Designing a minibinder against a Bacillota phosphoesterase

The site on this Bacillota phosphoesterase posed a problem of mixed chemistry. An exposed tryptophan and charged glutamates lay along a helix, beside a glycine-proline loop. A binder had to cover nonpolar surface while accommodating acidic groups and backbone atoms that would otherwise bond with water.

Target sequence: MRVLVMSDSHGGLSEIRLAARAAGEIDCALHLGDFAGDARALASLLKAPVHAVRGNCDASPGYETEKVVTLAGARIFMTHGHLYGVKSGVWALAERAEALGCAAALYGHTHVSSVAAQGPMLLVNPGSPSRPVLGRKRSVAVLEIENGDVRPRIITF

Starting binder, 81 residues: QRSPAERRFYRNLRAFLERVERDPENREMARRWLRYLDAGGAPDVRDDVEFVRRPLTRRFRDDPENLREVLRIIRDFERAQ

Folding the sequences together gives this model.
Amino acid sequence: MRVLVMSDSHGGLSEIRLAARAAGEIDCALHLGDFAGDARALASLLKAPVHAVRGNCDASPGYETEKVVTLAGARIFMTHGHLYGVKSGVWALAERAEALGCAAALYGHTHVSSVAAQGPMLLVNPGSPSRPVLGRKRSVAVLEIENGDVRPRIITF
Amino acid sequence: QRSPAERRFYRNLRAFLERVERDPENREMARRWLRYLDAGGAPDVRDDVEFVRRPLTRRFRDDPENLREVLRIIRDFERAQ
């Protein structure tokens, strides 16, 4: 199962389109907010289900601040990360995701892509497809998930 | 390379995880940990000790027998430092 992870797209429709092309075939997508509403454009482009959570810049009351999704046997924690202080570290995020029985925690907010681990907890930040931090490339992540095993890859474009 | 104390920590942790895997309530968590250990764990063992200390003690806070075992695994490692 191939899962696209996107965050901090900030209404950049051209960049969302480029990211979807760069990701290749996708079965499902996860949008981590800023802006959660960009998930609608992403769903249309991929012709695939999209789950979304609200970021710190989102005004829409129709999205949760965090979510657990189960994909191909893996429980995956989705949050934008601003409520977990991810600019200062990912420990609180990892603890929350472990308490919820998740194999992976997905976060954004920093606009800097990262793949890391704390214990068995996989921690993935896709970066931003439209507004990377100066000197960094545009990015998304792809998760390959089989039998509860999650294998992340950062895609730059 | 890992020290004798570090190897003992992972051996004890693996034995604990294999035992609790038999309980359906713990099976998925234990299997994730065991796959992680099979891949070699963290470069710095102390990062794994901290992730055992907080999330696993929280998980077993209402299970005194398993909580004592988790705490003993941590204590035995720390005393060997």

The binder's second helix initially met the target around A103 and the G119–P120 loop, while its third lay against target W91, A94, E95 and E98. Each round altered the best design so far, called the incumbent, and was compared with it. All structures here were modeled, and all binding outcomes were predicted from those models rather than measured.

Round 1. E25→R/F51→W improved predicted binding, and the pair became the incumbent. Binder position 25 made no steady contact with either side chain. At 51, tryptophan kept most of phenylalanine's contacts, spanning target W91, A94 and Q118 through M121, while binder R59 gained a salt bridge to target E98. The larger ring was a plausible cause, though the changes were not separated.

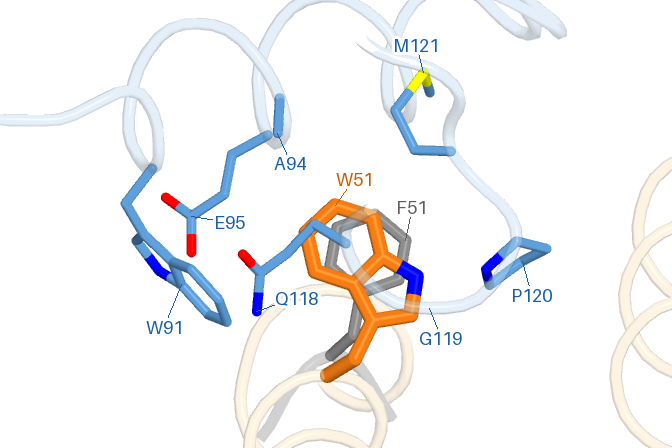
F51→W near target W91, A94 and Q118 through M121, with the old side chain gray, the new one orange and target residues blue. Dashes in these pictures mark polar contacts in a single prediction; the text counts only contacts that most of the models share.

Round 2. P55→T brought a large improvement in predicted binding and was kept. In the binder's third helix, proline had touched target W91, whereas threonine rested against E98. Binder W51 traded its P120 and M121 contacts for a hydrogen bond to the Q118 backbone, and binder R58 paired with E98. Proline lacks the amide hydrogen that helices use, so replacing it may have let this helix settle better.

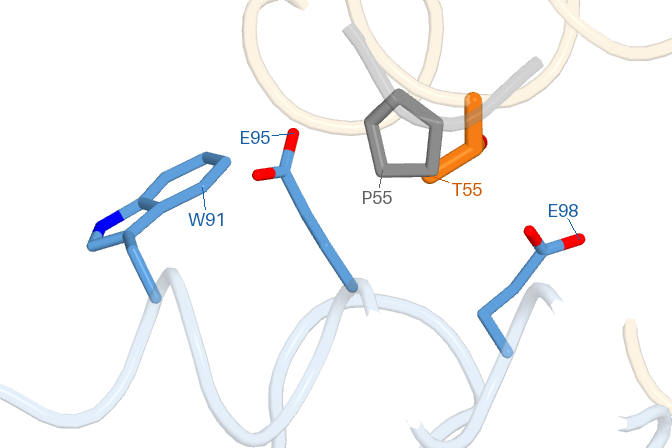
P55→T beside target W91, E95 and E98.

Round 3. With D47→S/V52→A, predicted binding improved, and both changes were carried forward. Aspartate had only grazed target Q118, but serine formed a hydrogen bond with it. Binder position 52 had no lasting contact before or after. A small neutral hydroxyl plausibly suited this acidic site better, although alanine's preference for helices could also have contributed.

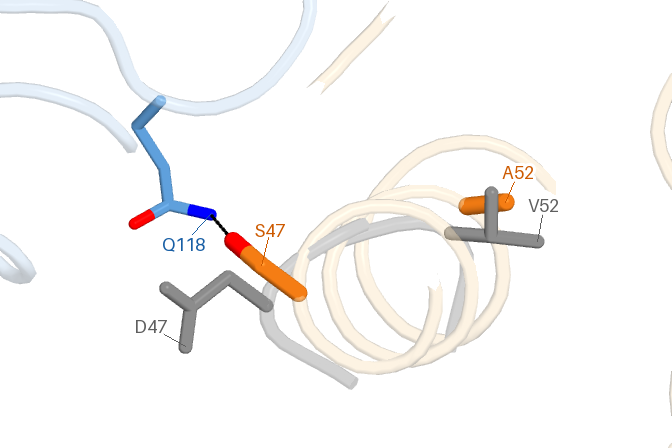
D47→S/V52→A, with target Q118.

Round 4. Y36→G sharply reduced predicted binding and was dropped. Tyrosine on the binder's second helix had covered target G119 and P120, while glycine barely reached A117 and G119. The binder shifted, gaining other loop contacts but losing those from its S47 to Q118, T55 to E98 and R58 to E95. The ring probably helped hold both helices in position.

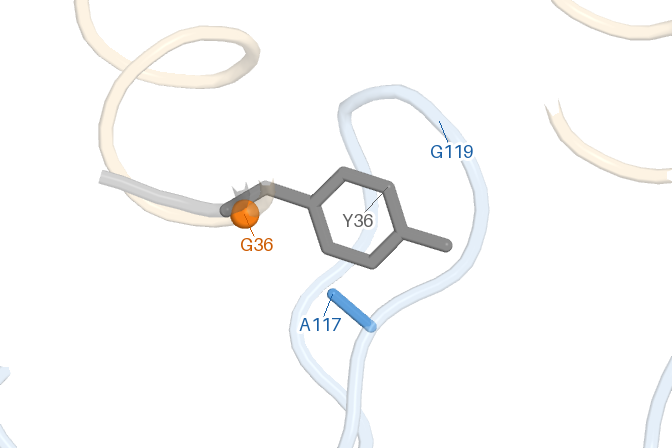
Y36→G near target A117 and G119, with the old binder laid onto the new pose.

Round 5. R32→K/T55→I left predicted binding greatly reduced, so the incumbent stayed. Binder R32 had been lying against target A103. Lysine instead formed a salt bridge with E98, bonded to the C102 backbone and touched P120, while isoleucine met E98 as threonine had. These contacts did not explain the loss.

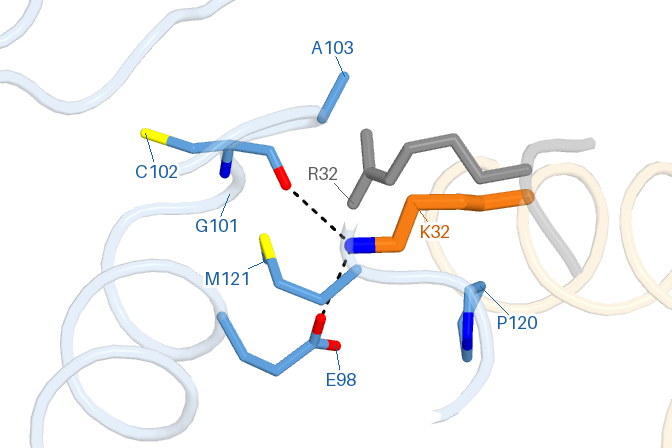
R32→K among target E98, G101, C102, A103 and P120.

Round 6. R32→K/R35→F reduced predicted binding and was set aside. This time lysine retained the contact with target A103 and added hydrogen bonds to the G101 and C102 backbone. Binder R35 had brushed target G148 and D149, whereas phenylalanine found no steady partner. Losing a positive charge near D149 might have mattered, but either change could have been responsible.

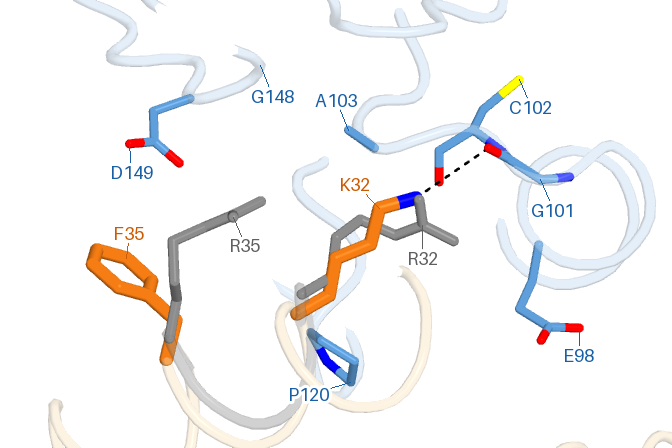
R32→K/R35→F near target G101 through A103, G148 and D149.

Round 7. For W33→Y/W51→H, predicted binding was much reduced, and neither change was kept. Binder W33 had rested on target P120, and W51 had stretched from the target's helix to its loop. The variant could not be placed reliably, leaving its contacts unknown. Both replacements were smaller and more polar, so lost nonpolar coverage was a possible cause.

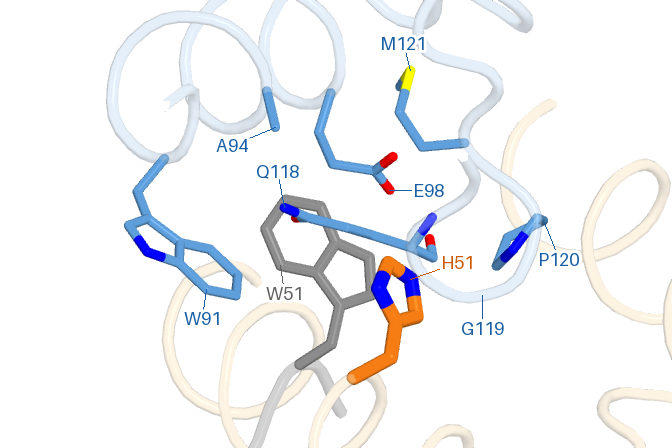
W51→H with target W91, A94, E98 and Q118 through M121.

Round 8. R32→H/W51→Q also cut predicted binding steeply and was discarded. No dependable binding arrangement emerged. Histidine lacked the reach of the arginine that had met target A103, and glutamine lacked the broad ring that had covered W91 and A94, but their effects could not be separated.

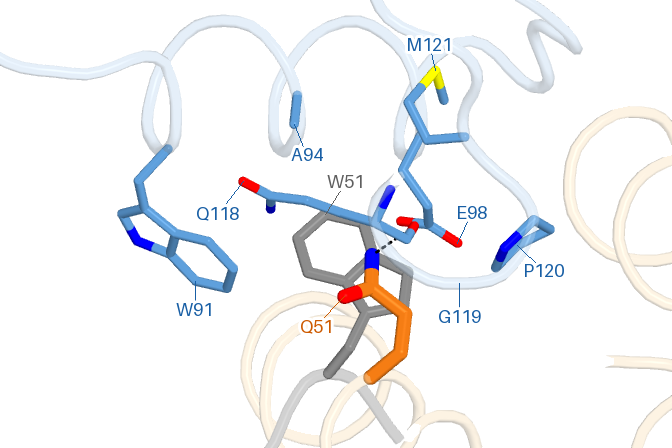
W51→Q with target W91, A94, E98 and Q118 through M121.

Round 9. R54→A improved predicted binding, giving a new incumbent. Arginine on the binder's third helix had touched target W91 and formed a salt bridge with E95. Alanine kept only the W91 contact, and binder E50 drew away from that ring. Lost contacts did not explain the gain. Perhaps the bridge was dispensable because binder R58 also paired with E95, while alanine fitted compactly against W91.

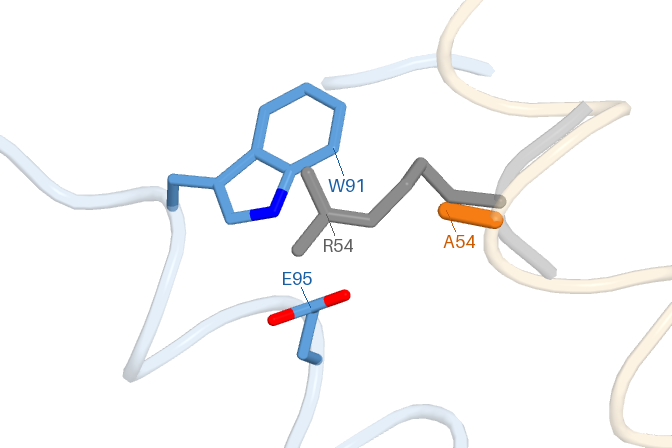
R54→A beside target W91 and E95.

Round 10. R32→I caused a large reduction in predicted binding and was not retained. Arginine had lain against target A103, while the isoleucine variant had no trustworthy placement. This single change showed that position 32 mattered despite its modest contact. A shorter, branched hydrocarbon may have suited the nearby polar backbone poorly.

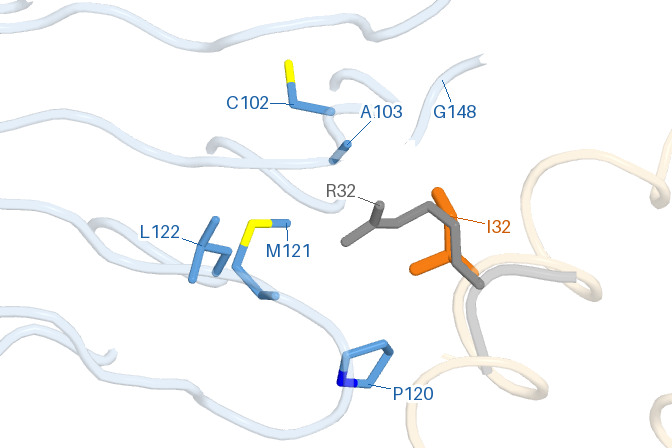
R32→I near target C102, A103 and P120, with the variant laid onto the earlier design's pose.

Round 11. Predicted binding was heavily reduced by R32→W, leaving the incumbent in place. The binder's position was again too uncertain to assign contacts. Extra bulk evidently could not replace arginine beside target A103, perhaps because a rigid ring offered neither its flexibility nor its charge.

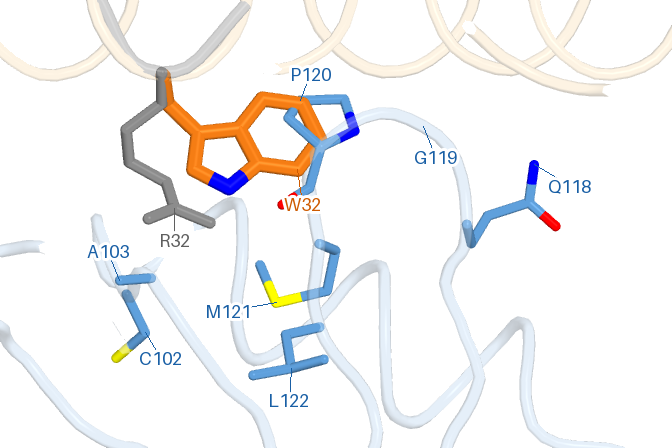
R32→W near target A103 and Q118 through L122, with the variant laid onto the earlier design's pose.

Round 12. W51→N greatly reduced predicted binding and was rejected. Tryptophan had contacted target W91, A94, E95, E98, Q118 and G119 and bonded to the Q118 backbone, whereas asparagine yielded no convincing complex. Its amide could also donate a hydrogen bond, which suggested that the ring's size and nonpolar surface were important.

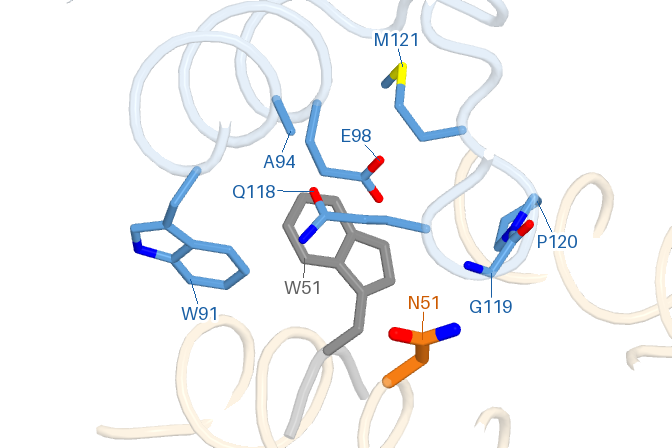
W51→N with target W91, A94, E98 and Q118 through M121.

Round 13. Under D48→Y/T55→K, predicted binding was strongly reduced, and the incumbent held. Binder D48 had skimmed target G119, and T55 had sat against E98. Lysine might have complemented that glutamate's charge, but the variant's placement was unresolved. Either larger side chain could have crowded the interface.

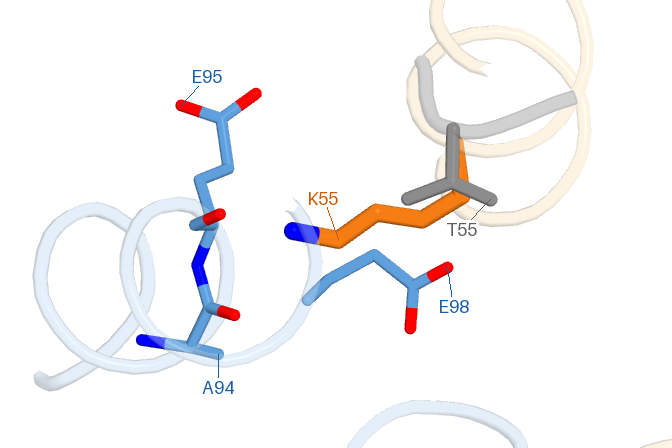
T55→K near target A94, E95 and E98, with the variant laid onto the earlier design's pose.

Round 14. E50→Y/W51→E reduced predicted binding by a wide margin and went no further. Binder E50 had only lightly touched target W91, and no reliable pose showed where tyrosine went. Glutamate at 51 removed the central ring and put a negative charge where target E95 and E98 could repel it, a likely but unisolated cause.

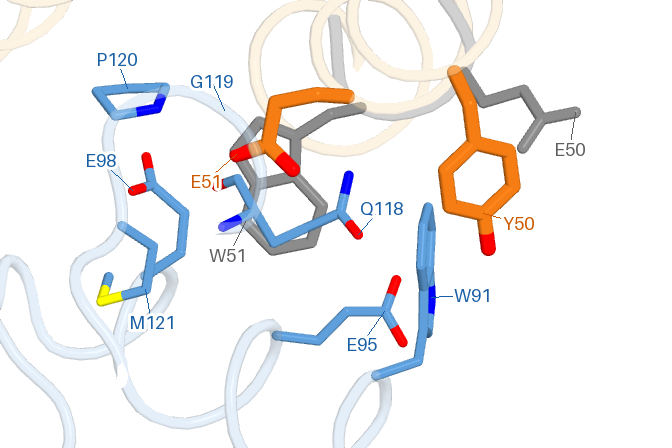
E50→Y/W51→E near target W91, E95, E98 and Q118, with the variant laid onto the earlier design's pose.

Round 15. R32→A/E50→Y produced a steep reduction in predicted binding and was dropped. Tyrosine lay against target W91 more fully than glutamate had, but alanine gave up the A103 contact and scarcely reached P120. Losing arginine would fit the earlier results, although tyrosine was never tested alone.

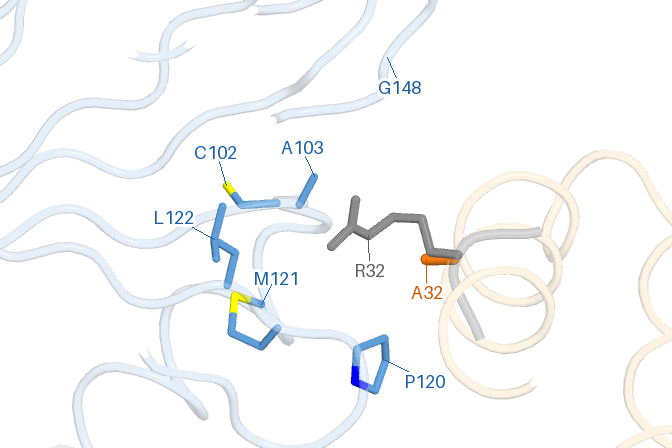
R32→A near target C102, A103 and P120.

Round 16. After W33→Y/R58→K, predicted binding was much reduced, and the incumbent stood. Tyrosine kept tryptophan's contact with target P120 and added a hydrogen bond to E98, while lysine preserved the E95 salt bridge. However, binder W51 left target W91 and A94 for P120, and binder S47 lost its bond to Q118. That rearrangement may have outweighed the new polar contacts.

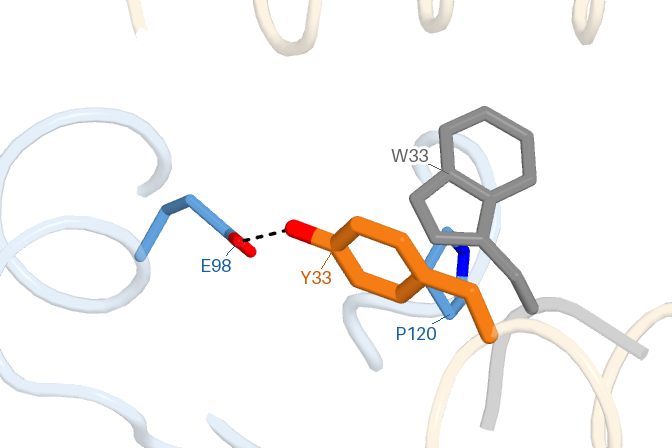
W33→Y beside target E98 and P120.

The best design was the incumbent from round 9, carrying E25→R/D47→S/F51→W/V52→A/R54→A/P55→T. Its predicted binding was greatly improved over the start, and its interface was modeled with confidence.

Final binder: QRSPAERRFYRNLRAFLERVERDPRNREMARRWLRYLDAGGAPDVRSDVEWARATLTRRFRDDPENLREVLRIIRDFERAQ

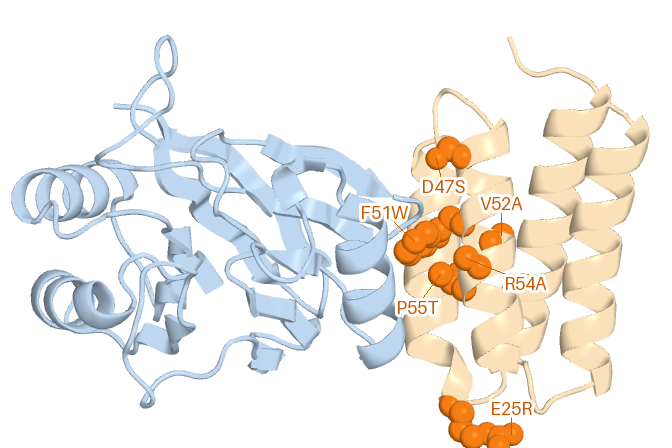
The final complex, with the target pale blue, the binder pale orange and side chains that differ from the start as orange spheres.

For this target, the predictions favored a large aromatic at binder position 51, with tryptophan spanning the target's W91–E98 helix and bonding to the Q118 backbone. On the binder's second helix, they favored Y36 over the G119–P120 loop and arginine at 32 beside A103. Binder W33 also covered P120, though it was never changed alone.

Around that core, the preferred binder residues were small: serine at 47 for target Q118, alanine at 54 against W91 and threonine at 55 against E98. Binder R58 and R59 supplied positive partners for target E95 and E98. The predictions argued against smaller polar residues at 51, removing the ring at 36, replacing R32 and keeping proline at 55. An extra salt bridge or hydrogen bond was not, by itself, a sign of better predicted binding.